A binder for this site on bacterial adenosylcobinamide kinase has a mixed chemical problem to solve. Greasy side chains, exposed backbone and a cluster of arginines share one surface, so it has to cover the nonpolar parts while giving the polar groups suitable partners.

The target's sequence: MELIVVTGGVRSGKSRWAQNEALARGGDAVTVIATAEAVDEEMRDRIEAHRRDRPARWRTIEAPERAGGAILAAGTDTVVLDCVTVLAGIAIGRAGAKSEAAALAAMATEIDGILEARGARTGVLIVVTNEVGWSVHPPTALGRWYQDGLGIANQRLAAAADRVVLMVSGLETRLK

The starting binder, a 63-residue miniprotein: GYSEEALYVLAAAMIQIRGYAKKNPSAEDKEELRQFLIGFLEFVGKPEVIDDALKELDYVYAQ

The two are predicted to dock like this:
């Protein structure tokens, strides 16, 4: 797959950029991989009631883990992974209670799967992530492990990517 | 009401709470996860779901 990484800060326009690029590449034939899932039926109903933030014909796969498997299972050539930021939170949150090594390994395993899936099929994969920098020194060990794990993940994705786009205040710049 | 994106972020926080929560956590363990969740939700850009996430955390720790 062609790999496009879009990154930026909070309210940078990165999600909108990803949606616009996915629309240009796939029209109605787009799968969005949401990196979370409803935890109960009430939350499921609320999510479905508010599903209007994307084109109505786009498909959604919920993948709080094993995002690479979700990419492979997508029935469209244009795939959006939204987002690595949330995926890292879940992966590190599940593993981080044990150790830093477990937290970083869980995140590395998710990135391994994404890159394997990128190599195993054709199409375009648009990956949304955040630039690391929410504090100079996070106040907790778990926060520091999250920052490190996401930073390493972003470097791996950017190194493998065909394009890397940075969004700042709704304006795009091409880093690669 | 929350947007679809905000609901998925809240779902992610709840998944983190269930995956990280320890049986019989110390006050330090509880505070660490609380601070992590606040920072994570601000970093993702959905601070509006913090109160609901912390209510879930308090519920889980009361069990």

The binder's first helix runs from the target's R51 and R54, past M43, to I90. Its second helix lies against the target's L142 and Y146. Every structure and outcome here is computed, and none has been confirmed by experiment. Mutations are always in the binder, and each mutant is compared with the parent sequence, meaning the best design so far.

## Positions 14 and 16

Is there any binding benefit from M14K/Q16M? Yes, a predicted one, and this mutant becomes the parent sequence. Both first-helix positions keep their partners: K14 lies against the target's V39 and M43, and M16 against its G89 and I90. Methionine may suit that nonpolar spot better than glutamine's amide, while lysine's carbon chain can stand in for methionine. Neither is tested alone.

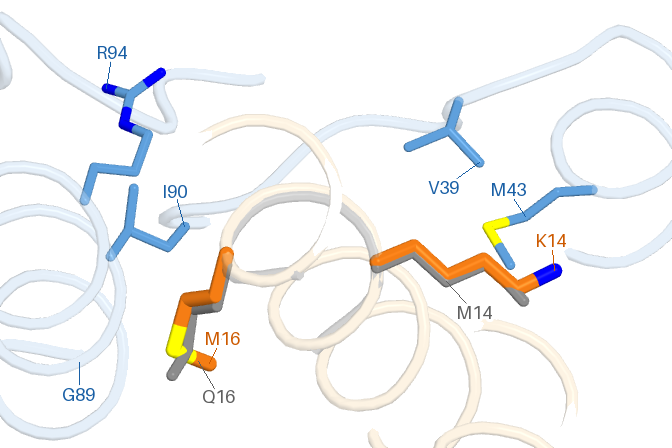
Q16M and M14K beside the target's V39, M43, G89, I90 and R94, with old side chains gray, new ones orange and target residues blue. The close-ups each come from a single predicted structure, whose polar contacts are dashed; the text goes by what most predictions agree on, which may be fewer bonds.

## Positions 5, 32, 33 and 36

Would I regret ordering E5L/E32H/L33Y/F36R? Probably: predicted binding is far worse, with no reliable placement on the target. In the parent sequence, E32 hydrogen-bonds to the target's backbone at A141 and L142, and F36 covers its L142, G143 and Y146. Putting charged arginine on that greasy patch is a plausible cause, though any of the four mutations could contribute.

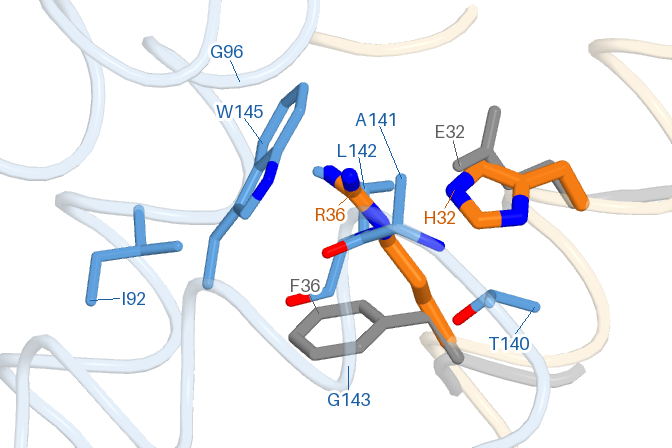
F36R and E32H, overlaid on the parent sequence's pose, near the target's T140, A141, L142 and G143.

## Positions 16 and 45

Does predicted binding go up, go down or stay flat after M16L/G45Q? Down. Branched L16 keeps the target's I90 but trades G89 for G93 and R94. Q45, in a binder loop, settles against the target's V10, and the binder's F43 loses its backbone hydrogen bond to the target's N130. Either leucine's shape or the loss of a flexible glycine could be responsible.

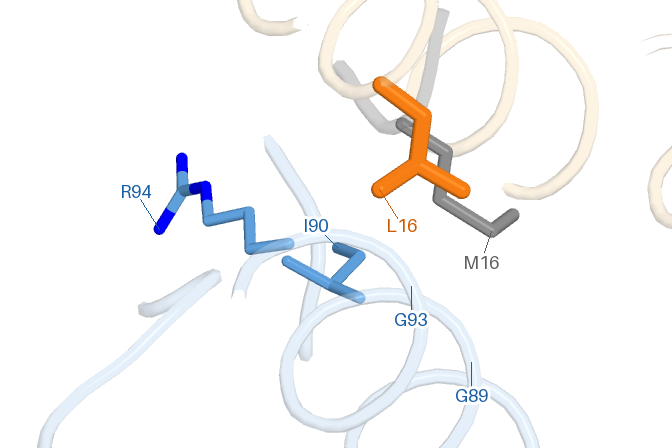
M16L with the target's G89, I90, G93 and R94.

## Positions 11 and 36

True or false: A11K/F36Y weakens predicted binding? True. K11 still meets the target's M43, and Y36 covers the same patch as phenylalanine. The losses lie elsewhere: the binder's E4 gives up its salt bridge to the target's R54, and its Y8 lets go of the target's I47 and R51. Perhaps the longer lysine nudges the first helix out of place.

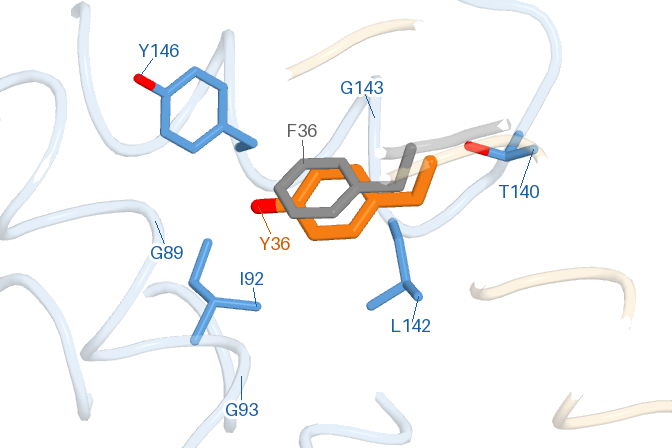
F36Y among the target's L142, G143 and Y146.

## Alanine at position 7

Is L7A beneficial, detrimental or neutral? Detrimental, by prediction. Alanine still touches the target's R46 and I47, but a methyl group covers much less than leucine does. That lost coverage probably matters, and new salt bridges from the binder's R18 and D52 don't make up the difference.

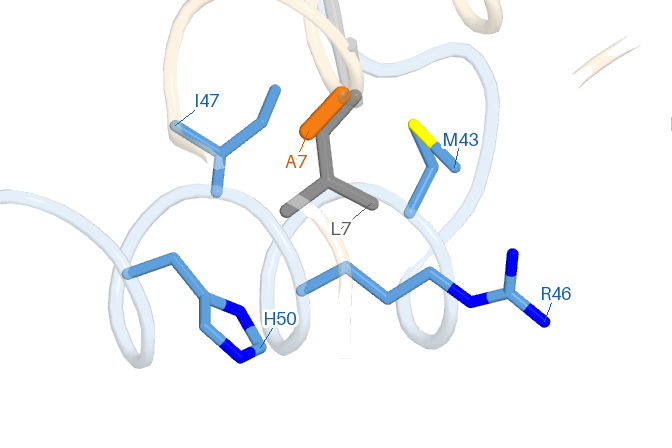
L7A facing the target's M43, R46, I47 and H50.

## Glutamate at position 7

Does binding gain anything from L7E? No benefit and no real harm are predicted, so leucine stays. Glutamate keeps the contacts with the target's R46 and I47 and adds a salt bridge to R46. The new attraction may just offset the cost of pulling a charge away from water.

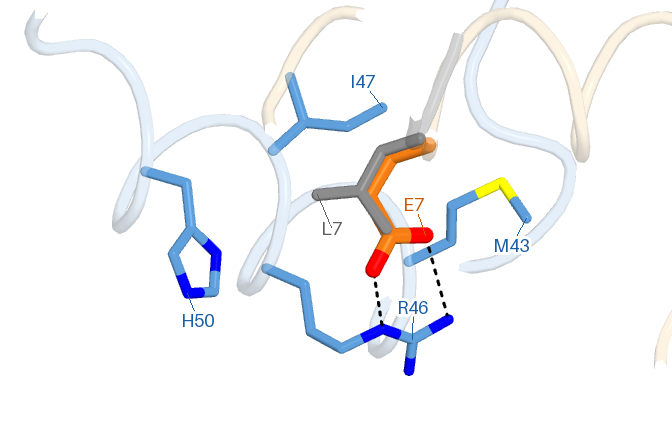
L7E beside the target's R46, I47 and H50.

## Positions 4, 8, 12 and 20

Is E4I/Y8H/A12N/Y20F an order I'd regret? Very likely, as modelled binding falls sharply. I4 cannot make glutamate's salt bridges to the target's R51 and R54, and H8 loses tyrosine's hydrogen bonds to its R51 and E62. N12 bonds to the target's T35 backbone but brings a polar amide against V86 and I90, while F20 keeps the contact with L142. Dismantling the polar network around R51 is a likely contributor.

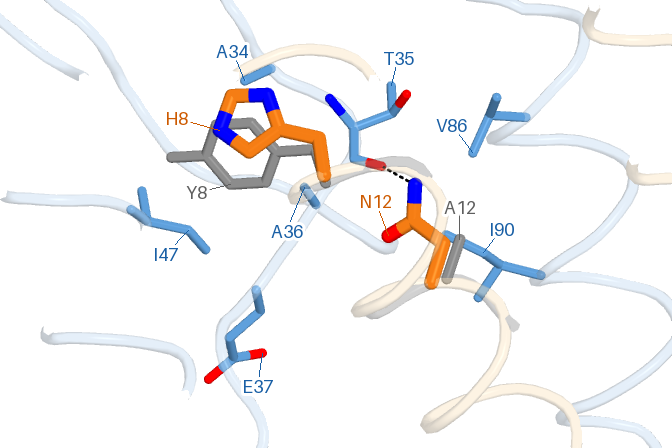
Y8H and A12N near the target's T35, A36, I47, V86 and I90.

## Positions 11, 12, 18 and 19

Up, down or flat: where does A11E/A12E/R18H/G19I take predicted binding? Far down, and no convincing complex emerges. The two alanines had faced the target's M43 and I90, unpromising neighbors for carboxylates. The mutant also replaces R18, which hydrogen-bonded to the target's V39 backbone, and adds bulk at 19, near the target's R94. Crowding and buried charge are both plausible explanations.

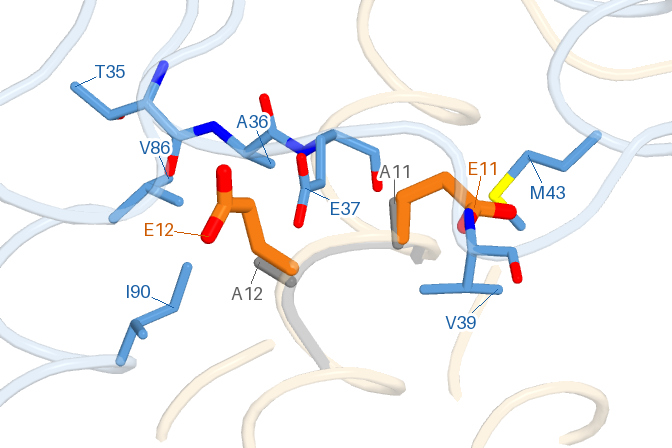
A11E and A12E, overlaid on the parent sequence's pose, near the target's E37, M43, V86 and I90.

## Tyrosine at position 7

True or false: with L7Y, the binder no longer matches the parent sequence in predicted binding? False; it does better, and becomes the new parent sequence. Tyrosine keeps the contacts with the target's R46 and I47, reaches H50 and hydrogen-bonds to R46. A broad ring with a polar tip seems suited to this partly polar surface. Farther along, the binder's Y20 and K23 gain hydrogen bonds to the target's backbone, which may also help.

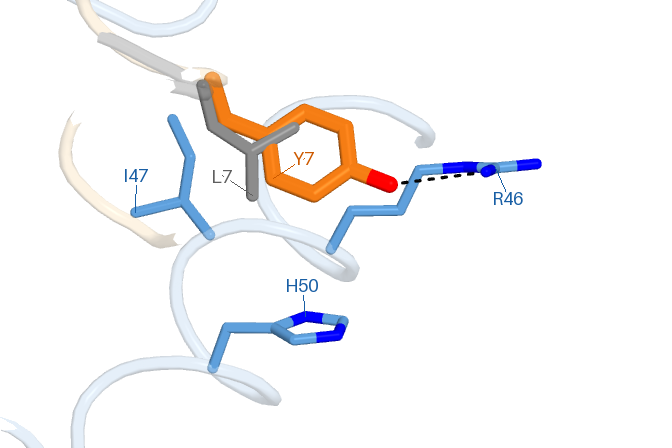
L7Y against the target's R46, I47 and H50.

## Positions 25, 35, 39 and 55

Which label fits P25G/Q35E/G39W/K55A: beneficial, detrimental or neutral? Beneficial in the prediction, so all four mutations are carried forward. Glycine 39, in the second helix, had no lasting contact. Tryptophan there rests on the target's P138, P139 and Y146 and hydrogen-bonds to its V136 backbone. Position 35 stays against the target's T140, while 25 and 55 have no consistent partners. Prolines make good surfaces for an aromatic ring, so W39 is the likeliest contributor, though it is never isolated.

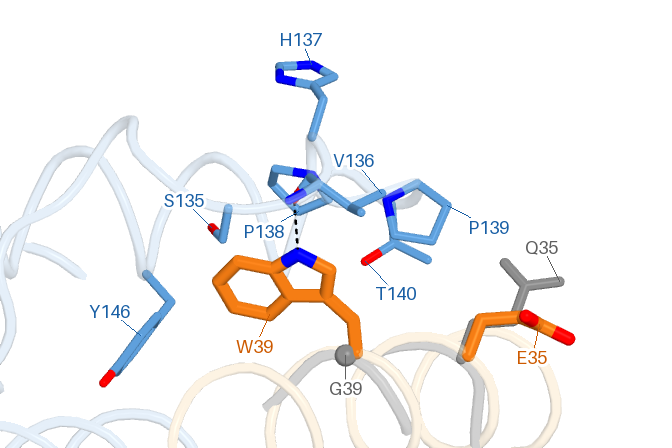
G39W and Q35E along the target's S135 to T140 loop and Y146.

## Positions 4, 8, 15 and 23

Any binding benefit from E4D/Y8F/I15V/K23F? None; the set is a predicted liability. The shorter D4 loses the salt bridges to the target's R51 and R54 and sits near its like-charged D53. F8, lacking a hydroxyl, loses both hydrogen bonds and keeps only the target's A36. V15 falls short of the target's V39 and I90, and F23 trades a hydrogen bond to its A95 backbone for packing. Even conservative swaps can strip out many interactions.

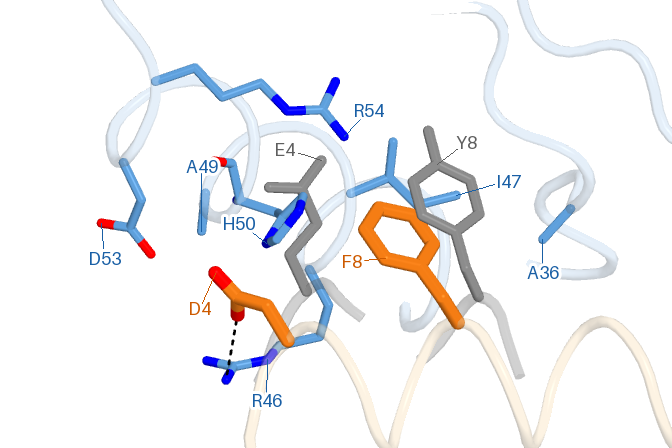
Y8F and E4D near the target's A36, I47, H50, D53 and R54.

## Position 33

Would ordering L33F be a mistake for binding? Not really: the prediction is about unchanged, and the parent sequence stays. Leucine only grazes the target's L142, whereas phenylalanine makes firm contact. Meanwhile the binder's E32 loses its packing and hydrogen bond to that same residue, so the gain and loss may cancel.

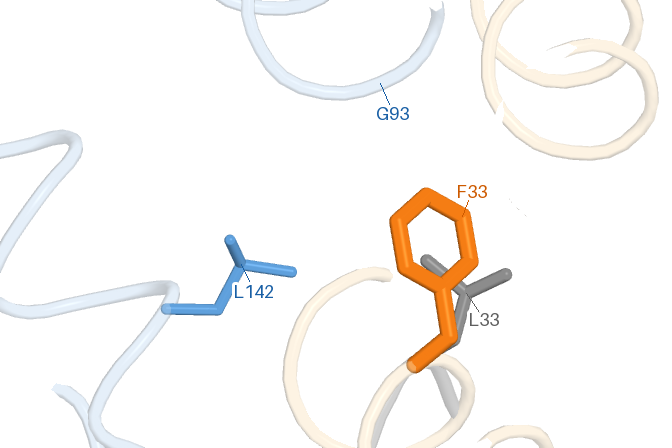
L33F near the target's G93 and L142.

## Position 35

Is predicted binding up, down or flat with E35M? Flat, so glutamate stays. Methionine leans on the target's T140 just as glutamate does, and as glutamine did earlier. This contact appears to care little about charge.

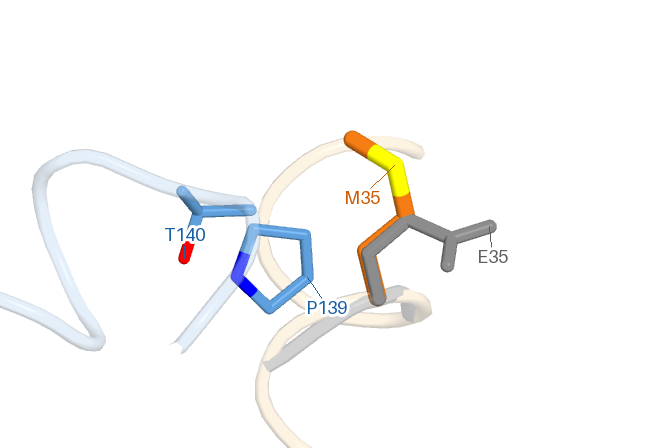
E35M beside the target's P139 and T140.

## Positions 11, 24, 33 and 40

True or false: A11V/N24S/L33V/F40L is expected to bind less well than the parent sequence? True, and by a wide margin. V11 adds contacts with the target's A36 and E37, but the binder's E4, Y7 and I15 each lose an interaction, as though the first helix were displaced. S24 loses asparagine's hydrogen bond to the target's G96 backbone. L40 keeps the target's Y146 but loses G89, and V33 remains at the fringe. The damage may well be shared.

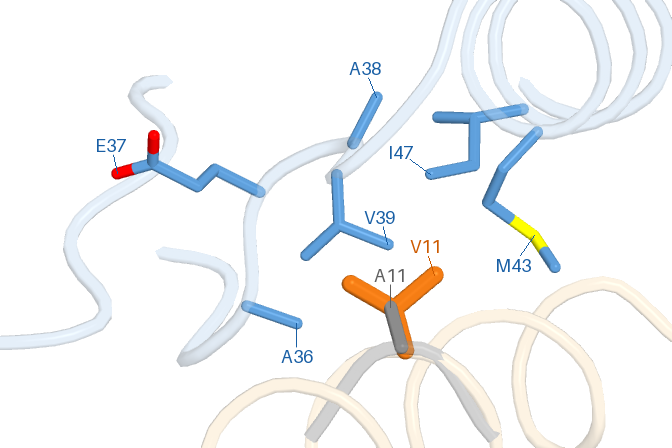
A11V among the target's A36, E37, V39 and M43.

## Positions 6, 7, 27 and 39

Would you call A6G/Y7L/A27P/W39F beneficial, detrimental or neutral? Neutral, as computed, and the parent sequence is kept. Positions 6 and 27 make no lasting contact, and L7 gives up the target's H50. F39 loses the target's P139 and the hydrogen bond to V136, but keeps P138 and Y146 and adds Q147. This suggests that having a ring at 39 matters more than tryptophan's hydrogen bond.

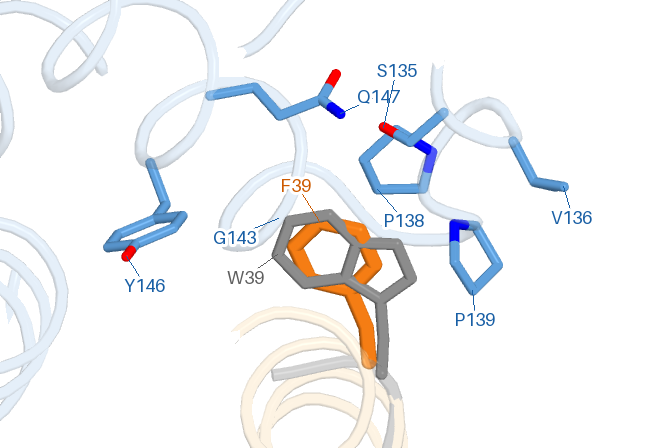
W39F near the target's V136, P138, P139, Y146 and Q147.

## Positions 10, 16, 18 and 36

Does L10I/M16A/R18Q/F36Y offer any binding benefit? No, it is predicted to hurt. I10 only brushes the target's M43, A16 hardly reaches its G89 and I90, and Q18 leaves its V39. The binder's K14 and I15 lose contacts too. Y36 again keeps phenylalanine's partners, so thinner packing along the first helix is the more evident explanation, although tyrosine isn't cleared.

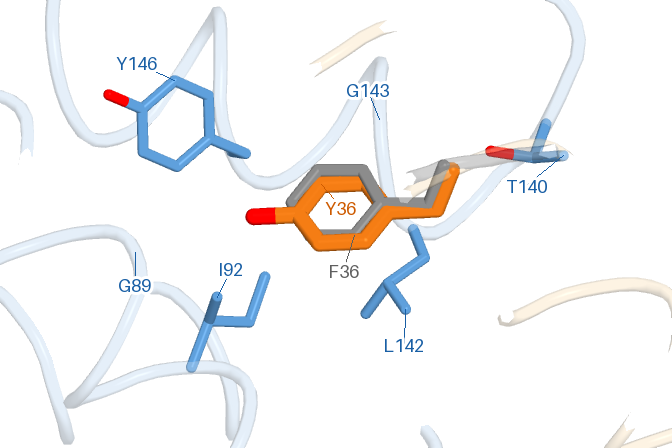
F36Y with the target's T140, L142, G143 and Y146.

## Positions 7 and 18

Would I be sorry to have ordered Y7L/R18E? Not really; predicted binding is about the same, and the parent sequence stands. L7 keeps the target's R46 and I47 but loses H50, and E18 drops arginine's contact with the target's V39. Those two contacts look dispensable here. The contacts don't explain why tyrosine helped earlier yet can now be given up, so its advantage may depend on context.

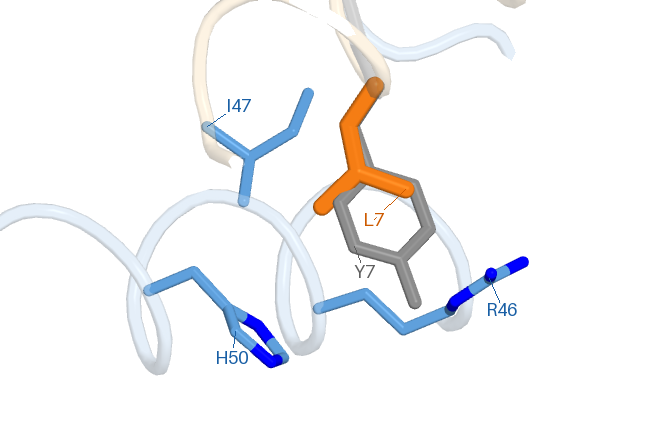
Y7L facing the target's R46, I47 and H50.

## What the target wants

The best design carries L7Y/M14K/Q16M/P25G/Q35E/G39W/K55A. It is predicted to bind far better than the starting binder, with a confidently modelled interface.

Its sequence: GYSEEAYYVLAAAKIMIRGYAKKNGSAEDKEELREFLIWFLEFVGKPEVIDDALAELDYVYAQ

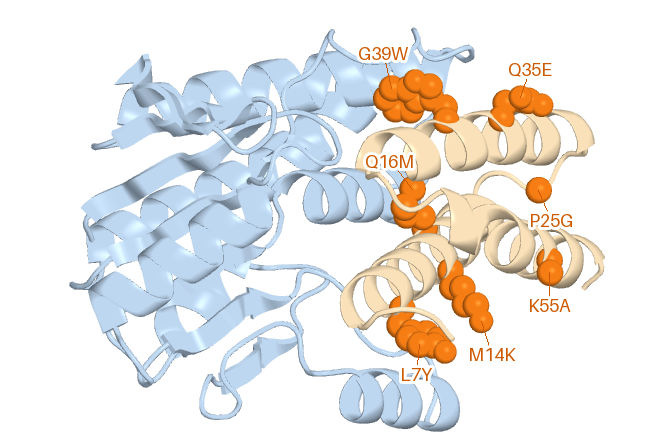
The final complex, with the target pale blue, the binder pale orange and side chains that differ from the start shown as orange spheres.

At the start of the first helix, the predictions favor polar groups with enough reach: E4 for the target's R51 and R54, and Y8 for its R51 and E62. Position 7 needs more than alanine against the target's R46 and I47. Tyrosine is the best-supported choice, with leucine and glutamate workable.

Along the rest of that helix, they favor alanines at 11 and 12, with L10, K14, I15 and M16 covering the target's V39, M43, G89 and I90. The binder's Y20, K23 and N24 then hydrogen-bond to the target's backbone between G93 and G96.

On the second helix, the favored designs present aromatic rings at 36, 39, 40 and 43, all touching the target's Y146. Position 39 also meets the target's prolines, and E32 bonds to its L142 backbone. Positions 18, 33 and 35 appear more forgiving.

The changes to avoid are bulk or charge at 11 and 12, charge at 36, smaller side chains at 7, 15, 16 and 40, and losing the polar partners of the target's R51. Most of those warnings come from mutants with several mutations, so they describe predicted trends more firmly than the effect of any one residue.